# Mutations in an antibody Fv against a Plasmodiidae Aha1-like domain

The Fv covered a patch of the target where a helix, bearing an exposed tyrosine and an arginine, ran into a short arginine-glycine-serine-proline loop. The target was the Activator of Hsp90 ATPase homologue 1/2-like C-terminal domain-containing protein from Plasmodiidae, possibly a single domain of it. All structures and binding changes described here were computational predictions rather than experimental observations.

Target sequence: MSFTIEEEYYVPPEVLFNAFTDAYTLTRLSRGSPAETDAKVGGKFSLFAGSVYGEFVEIEKPKKIFQKWRFRDWCEDDYSTVTLEFRAVKENHTLLKLTQESIPSKNKFDEGGVLERCRNGWTENLLHNIEVILGYPKKK

Starting Fv: VH: QVQLVESGAEVKKPGSSVKVSCKASGGNFSKSIFSWVRQAPGRGLEWMGRFDPYNGIANYAQNFPGRVTITADKSTSTVYMELRSLTSDDTAVYYCARETLYLAMDVWGQGTMVTVSS VL: AIRMTQSPSTLSASVGDRVTITCRASQTIRNALAWYQQKPGKAPKLLIYDATKLQSGVPSRFSGSGSGTEFTLTISSLQPDDFATYYCQQSYDATSYTFGQGTRLEIK

Predicted structure:
Amino acid sequence: MSFTIEEEYYVPPEVLFNAFTDAYTLTRLSRGSPAETDAKVGGKFSLFAGSVYGEFVEIEKPKKIFQKWRFRDWCEDDYSTVTLEFRAVKENHTLLKLTQESIPSKNKFDEGGVLERCRNGWTENLLHNIEVILGYPKKK
Amino acid sequence: QVQLVESGAEVKKPGSSVKVSCKASGGNFSKSIFSWVRQAPGRGLEWMGRFDPYNGIANYAQNFPGRVTITADKSTSTVYMELRSLTSDDTAVYYCARETLYLAMDVWGQGTMVTVSS
Amino acid sequence: AIRMTQSPSTLSASVGDRVTITCRASQTIRNALAWYQQKPGKAPKLLIYDATKLQSGVPSRFSGSGSGTEFTLTISSLQPDDFATYYCQQSYDATSYTFGQGTRLEIK
Repeated sequence: MSFTIEEEYYVPPEVLFNAFTDAYTLTRLSRGSPAETDAKVGGKFSLFAGSVYGEFVEIEKPKKIFQKWRFRDWCEDDYSTVTLEFRAVKENHTLLKLTQESIPSKNKFDEGGVLERCRNGWTENLLHNIEVILGYPKKK
Repeated sequence: QVQLVESGAEVKKPGSSVKVSCKASGGNFSKSIFSWVRQAPGRGLEWMGRFDPYNGIANYAQNFPGRVTITADKSTSTVYMELRSLTSDDTAVYYCARETLYLAMDVWGQGTMVTVSS
Repeated sequence: AIRMTQSPSTLSASVGDRVTITCRASQTIRNALAWYQQKPGKAPKLLIYDATKLQSGVPSRFSGSGSGTEFTLTISSLQPDDFATYYCQQSYDATSYTFGQGTRLEIK
């Protein structure tokens, strides 16, 4: 299963890109839940005190991040991929395209709704909080 | 508007435990994060720990190893702090506080005096 | 843990004075600093968050500056209500918040 989200922020691509690779900024976006990140190819990351974790597969600063991504409660070998693309649409305007693919239909407790949990987690927690907490205005 | 009301003052003996409650009203309890901060008489502020009722995650100051537990009851909008193995050095006012989105503490309880004496 | 050191420990000043209080972190905390005012027998009151941003309801004579490891709280024209103890607090590490030791501002 997969989905795509597009959002436009009124900041340069590098500013928006850094929000997804900086452990302090990610911790702020999660309202103090610890984040760790080693933003290099093969580097590991974790979000929400380890509830989400994965590995960077590709990084092209400030344009693209491609990562393996999972919730802790997924079956042991289940990984999704997340692609973040940061395209300058004009000065101080960045289009973020987020694509998550290979999402399992159920977690290790045989619970469904996994895609919606991922999508809502991105929209309600991280993408919304970029505007609210970091102050980067978002196109409505 | 958000208010935090703490439980009343307590007198405890060394070796016992104390559990202070902090009832929140106004605002959204499940989306708020709470800290506990204490202050010994004539001394500065000492952070003890924080708790996020949404995900159930707590963090504790390392100077209270294994002695502090922070919990919450969503149904009553109440946060609790339990301090175990009390000594006279634990005599202090205990504050609960709500964190802002910017990880500062903008609303504080009135403080709970805990006196530890033999 | 990130250590926060305030200076001076005690400051005497007169009404109308410009007052500055300094807070130093043992490592960079970027802008993750708050300032609090506390009067005897009362809970602390938030003044400044994110190093420079004024909390709602706080008089504009209070201002914060700095980033990284050095921060200042400034009161541009001291008022009688401002005699209190002031604390800085880092939130860079949300698993281990720390306060400065406090600065007591006394009437001269």

Numbering ran sequentially along each chain. Initially, VH mainly engaged target loop residues Arg31 and Gly32, while VL surrounded target Tyr24 and formed salt bridges with target Asp22 and Arg28. Each trial mutated the incumbent, the best design so far, and was compared with it.

## VH Leu101Met and VL Thr95Asp

Combining VH Leu101Met with VL Thr95Asp produced a large predicted loss. Leu101 in CDR-H3 had rested against target Arg31, and Thr95 in CDR-L3 against target Pro34. The variant could not be placed reliably, so its contacts were unknown. A charge beside proline's nonpolar ring may have been costly, but the mutations were not separated. The starting design remained the incumbent.

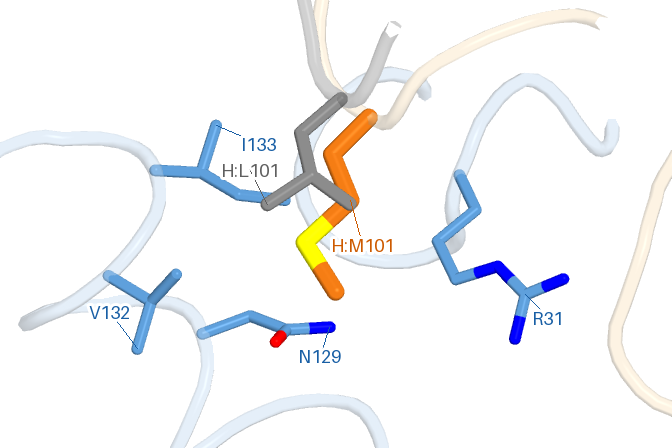
VH Leu101Met near target Arg31, Val132 and Ile133, with the old side chain gray, the new one orange and target residues blue. Here and below, any dashes link polar atoms that lie close in one sampled model; some don't hold up in repeat predictions, and the text doesn't count them.

## VH Asp52Pro and VL Asn31Leu

VH Asp52Pro with VL Asn31Leu gave a predicted loss. Asn31 in CDR-L1 had hydrogen-bonded to target Tyr24, which leucine, lacking a polar group, only grazed. Position 52 in CDR-H2 made no stable contact with either side chain, although proline could have constrained that loop. The Fv shifted, and VH Tyr102 gained a hydrogen bond to the backbone of target Val132. Neither mutation was kept.

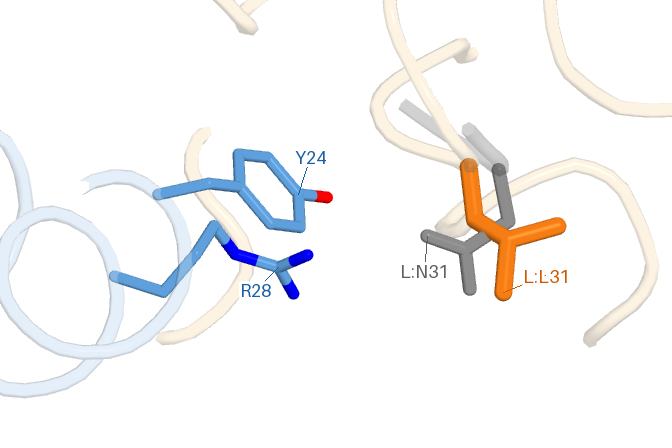
VL Asn31Leu beside target Tyr24 and Arg28.

## VH Asn28Thr

The single mutation VH Asn28Thr left predicted binding essentially unchanged. Neither side chain at this CDR-H1 position touched the target consistently, which probably explained the indifference. The incumbent stood.

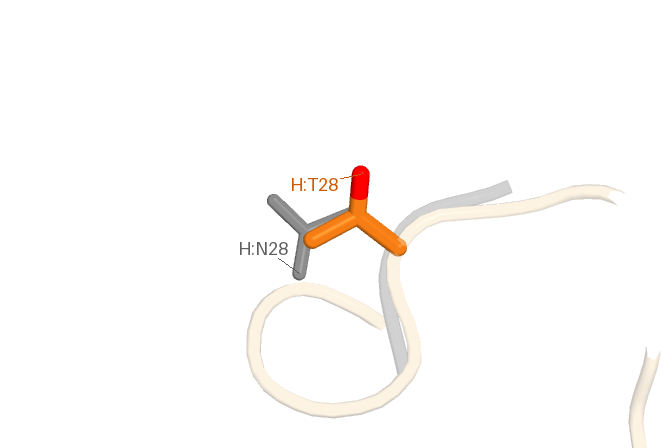
VH Asn28Thr, with the old binder superposed on the new pose and no target residue near enough to draw.

## VH Tyr102Glu and VH Leu103Val

A predicted loss followed the CDR-H3 mutations VH Tyr102Glu and Leu103Val. Tyr102 had brushed target Arg28, Val132 and Ile133, whereas glutamate only brushed Arg28, forming no salt bridge despite its complementary charge. Leu103 had lain against target Gly32, apparently beyond the shorter valine's reach. The hydrogen bond between VL Asn31 and target Tyr24 also disappeared, and the pair was discarded.

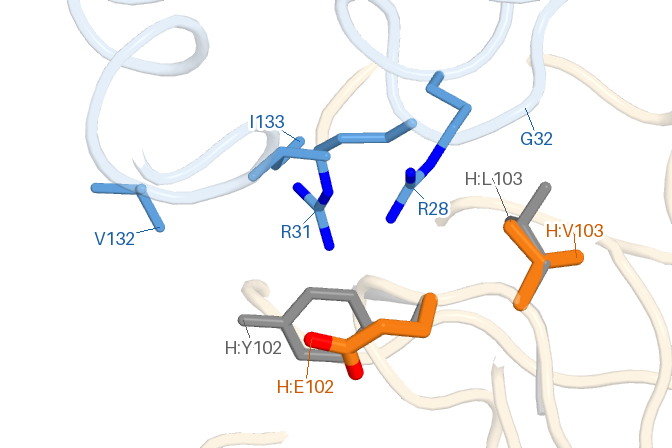
VH Tyr102Glu and Leu103Val near target Arg28, Arg31, Gly32, Val132 and Ile133.

## VH Ile33Val and VH Ala104Thr

VH Ile33Val together with Ala104Thr yielded a predicted gain. In CDR-H1, valine largely gave up the packing of Ile33 against target Arg31, and position 104 in CDR-H3 still had no stable contact. The new interactions arose in CDR-H2: Asp52 formed a salt bridge with target Arg31, Tyr54 hydrogen-bonded to target Glu124, and Ile57 met target Phe48. VL Asn31 lost its bond to target Tyr24. The mutations may have let CDR-H2 settle closer, although neither could be credited alone. Both entered the incumbent.

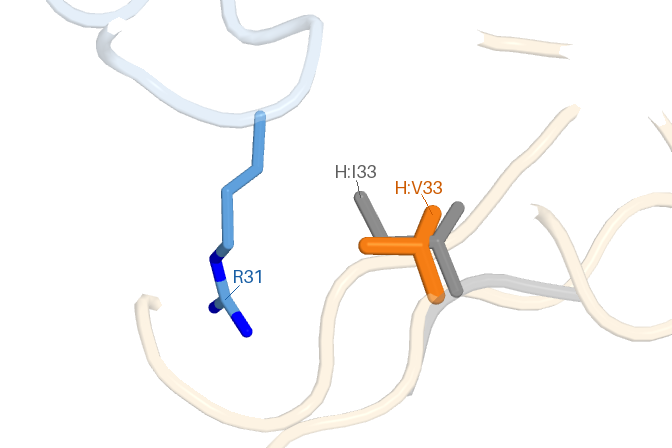
VH Ile33Val next to target Arg31.

## VH Asn59Val

On its own, VH Asn59Val brought a predicted gain. Both side chains at this CDR-H2 position packed against target Pro34, but nonpolar valine plausibly suited the ring better than an amide did. The backbone of VH Leu101 gained a hydrogen bond to target Arg28. The gain came despite losing the VH Lys31 backbone bond to target Arg31, the VH Ile57 contact with target Ala49, and the VL Asp50 salt bridge with target Arg28. Val59 was carried forward.

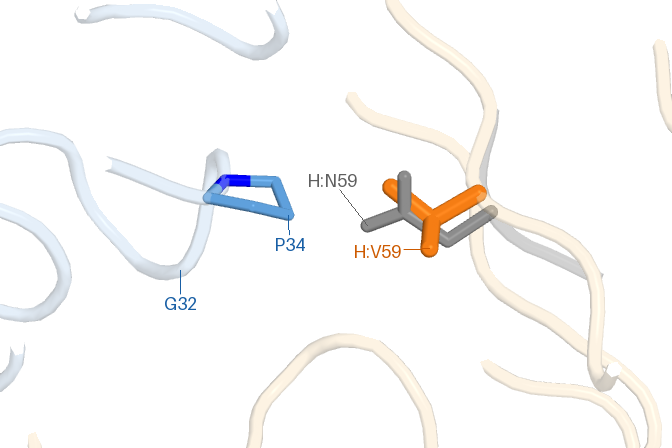
VH Asn59Val beside target Gly32 and Pro34.

## VH Leu101Phe and VL Ser91Tyr

Pairing VH Leu101Phe with VL Ser91Tyr led to a predicted loss. Phenylalanine kept leucine's packing on target Arg31, but exchanged target Ile133 for Val132 and lacked the backbone bond to target Arg28. In CDR-L3, Tyr91 only skimmed target Tyr24, as serine had. Elsewhere, VH Lys31 and VL Asn31 recovered their hydrogen bonds and VH Leu103 reached target Arg31, so the contacts did not clearly explain the loss. The incumbent was retained.

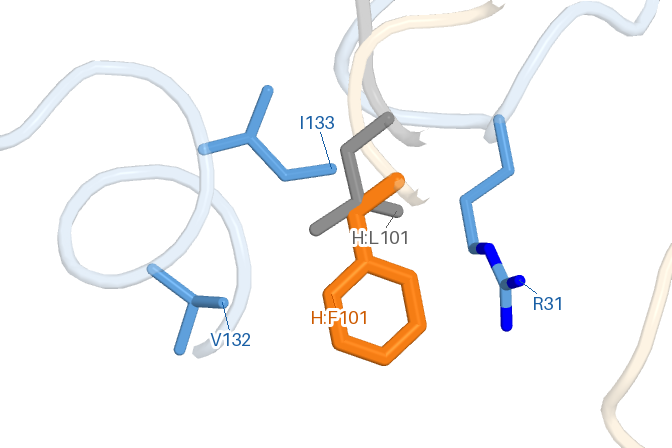
VH Leu101Phe among target Arg31, Val132 and Ile133.

## VH Val33Leu and VH Leu101Ile

VH Val33Leu and Leu101Ile together incurred a large predicted loss. Leu33 packed against target Arg31 more fully than valine had, while Ile101 left that arginine but retained the contacts with target Arg28 and Ile133. CDR-H2 lost the hydrogen bonds from Arg50 to the target Arg31 backbone and from Asn55 to target Ser33, along with Ile57 packing on target Phe48. Reshaping the side chains around Arg31 may have displaced CDR-H2. The variant was dropped.

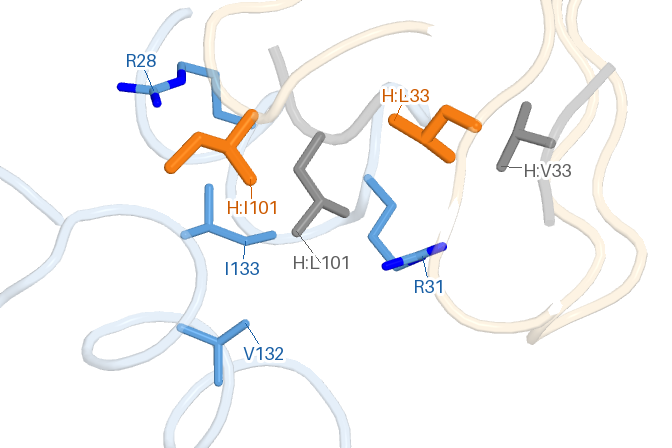
VH Val33Leu and Leu101Ile near target Arg28, Arg31, Val132 and Ile133.

## VH Arg50Lys and VL Arg30Tyr

For VH Arg50Lys with VL Arg30Tyr, the result was a large predicted loss. Arg50 in CDR-H2 had hydrogen-bonded to the backbone of target Arg31 and Gly32, and Arg30 in CDR-L1 had formed a salt bridge with target Asp22. Lysine preserved the first charge, whereas tyrosine removed the second. No dependable binding arrangement emerged to show which contacts survived, and the incumbent stayed.

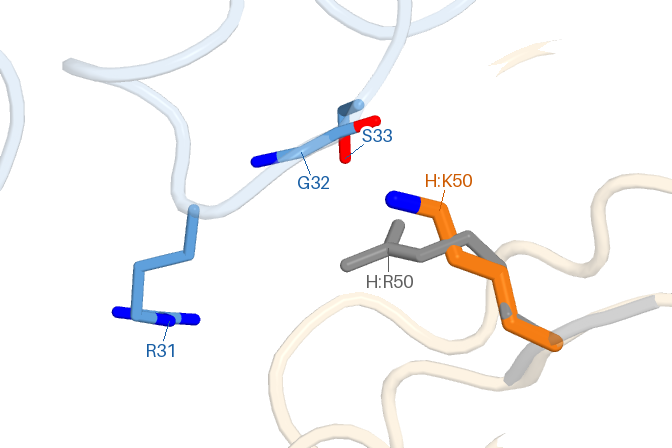
VH Arg50Lys near target Arg31, Gly32 and Ser33, with the variant superposed on the earlier design's pose.

## VH Tyr102His and VL Ser91Tyr

Introducing VH Tyr102His alongside VL Ser91Tyr gave a predicted gain. Tyr102 had simply packed against target Arg28; histidine, whose ring nitrogen can accept a hydrogen bond, bonded to it and also packed against target Ile133. VH Leu101 relinquished its own contacts with both residues. VL Tyr91 lightly touched target Tyr24 and now Arg28. The VL Asp50 salt bridge and VH Lys31 backbone bond returned, and VH Leu103 packed on target Arg31.

Both mutations joined the incumbent. Their contributions were unresolved, but the earlier loss involving Ser91Tyr now seemed more likely to reflect its partner, Leu101Phe.

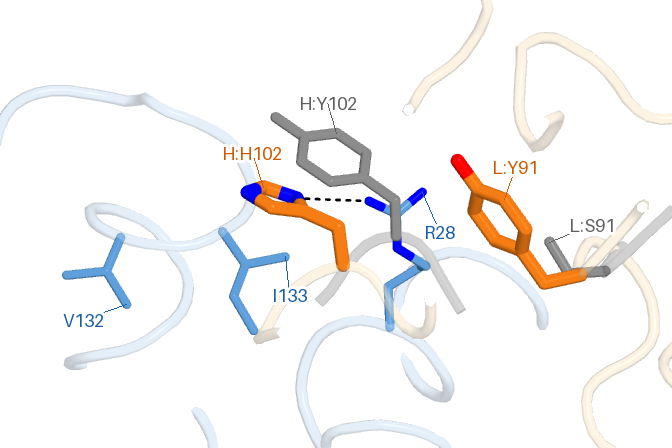
VH Tyr102His and VL Ser91Tyr near target Arg28, Val132 and Ile133.

## VH Val33Ile and VH Arg50Lys

Predicted binding barely moved with VH Val33Ile and Arg50Lys. Isoleucine restored packing on target Arg31. Lysine kept the bond to that residue's backbone and still lay against target Gly32, but no longer hydrogen-bonded to it. New contacts from VH Thr100 to target Arg31 and VH Leu101 to target Val132 perhaps offset those lost from VH Asn55 to target Ser33 and VL Thr95 to target Pro34. Lysine's tolerance here suggested that VL Arg30Tyr had driven the earlier large loss, though the backgrounds differed. The incumbent was unchanged.

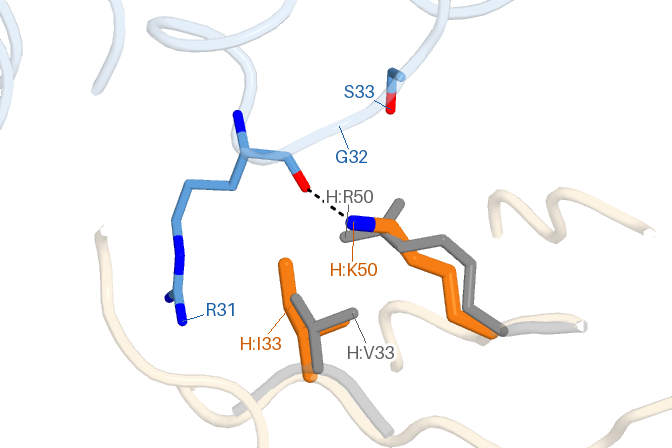
VH Val33Ile and Arg50Lys beside target Arg31, Gly32 and Ser33.

## VH Glu99Ile and VL Tyr92Gln

VH Glu99Ile plus VL Tyr92Gln resulted in a large predicted loss. Glu99 in CDR-H3 had only grazed target Arg31, and isoleucine made no lasting contact. Gln92 in CDR-L3 still packed on target Tyr24, but without an aromatic ring. VH Asn55 lost its bond to target Ser33, and packing on target Ile133 passed from VH His102 to Leu101. Removing a negative charge near arginine, or the ring beside tyrosine, could have contributed. Both were rejected.

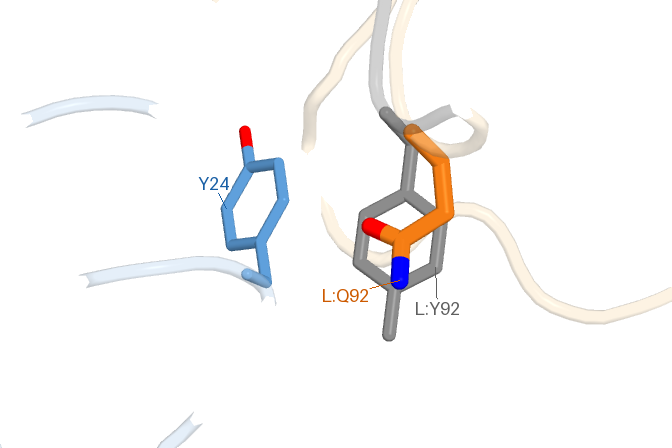
VL Tyr92Gln against target Tyr24.

## VH Tyr54Val and VL Tyr92Leu

The combination of VH Tyr54Val and VL Tyr92Leu showed a predicted loss. Valine, short and lacking a hydroxyl, could not maintain the hydrogen bond to target Glu124 and made only glancing contact with target Arg31 and Asn125. Leu92 retained packing on target Tyr24, while VH His102 left target Ile133. Either tyrosine may have mattered, and the incumbent kept both.

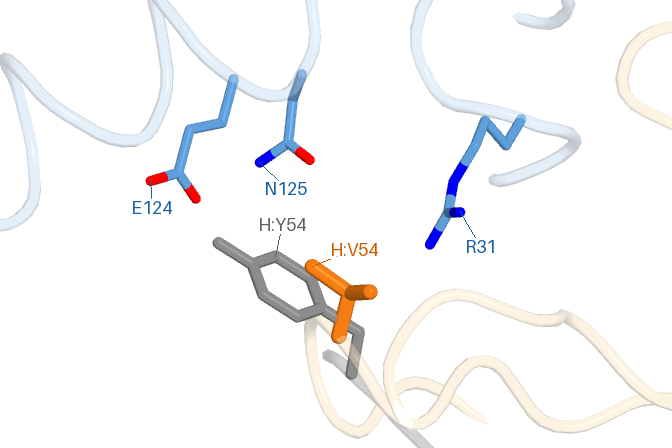
VH Tyr54Val near target Arg31, Glu124 and Asn125.

## VH Arg50Leu and VL Tyr92His

With VH Arg50Leu and VL Tyr92His came a large predicted loss. No trustworthy complex was obtained. Unlike arginine or lysine, leucine could not donate side-chain hydrogen bonds to the target loop backbone, a plausible cause. However, histidine also replaced the tyrosine that had packed against target Tyr24. Neither mutation was adopted.

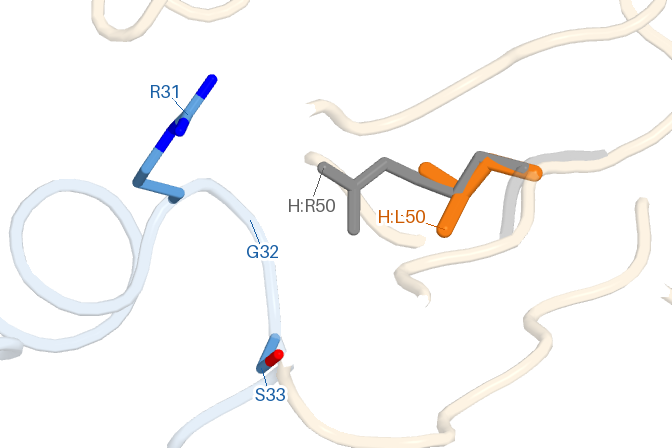
VH Arg50Leu near target Arg31, Gly32 and Ser33, with the variant overlaid on the earlier design's pose.

## The final design and the target's preferences

The best design carried VH Ile33Val, Asn59Val, Tyr102His and Ala104Thr, with VL Ser91Tyr. It showed a large predicted gain over the start, and its interface was modelled with confidence.

Final Fv: VH: QVQLVESGAEVKKPGSSVKVSCKASGGNFSKSVFSWVRQAPGRGLEWMGRFDPYNGIAVYAQNFPGRVTITADKSTSTVYMELRSLTSDDTAVYYCARETLHLTMDVWGQGTMVTVSS VL: AIRMTQSPSTLSASVGDRVTITCRASQTIRNALAWYQQKPGKAPKLLIYDATKLQSGVPSRFSGSGSGTEFTLTISSLQPDDFATYYCQQYYDATSYTFGQGTRLEIK

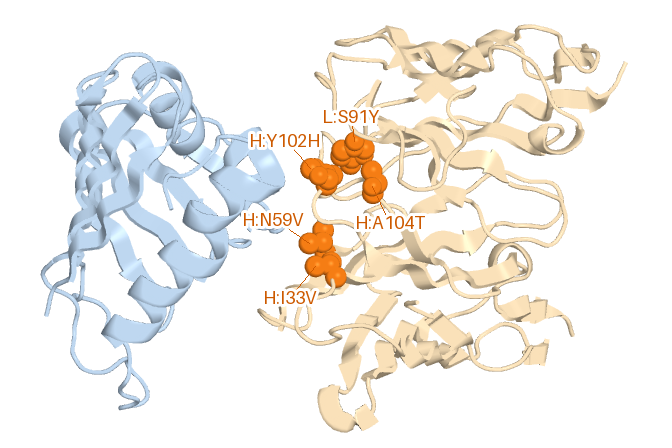
The final complex, with the target pale blue, the binder pale orange and side chains differing from the start as orange spheres.

Along the target loop from Arg31 to Pro34, the predictions favored a long, positively charged hydrogen-bond donor at VH 50, leucines at VH 101 and 103, and valine at VH 59, the only gain traced to one mutation. CDR-H2 extended this surface through Asn55 on target Ser33, Ile57 on target Phe48 and Tyr54 on target Glu124.

Around target Asp22, Tyr24 and Arg28, the favored arrangement placed VL Arg30 and Asp50 opposite complementary charges, VL Tyr92 against the tyrosine, and VH His102 between target Arg28 and Ile133.

The predictions argued against replacing VH Leu101 or VL Tyr92, removing charge from VH 50, VH 99 or VL 30, shortening VH 54 or 103, and placing an acid at VL 95. These cautions all came from paired mutations, so each remained an inference about the individual position.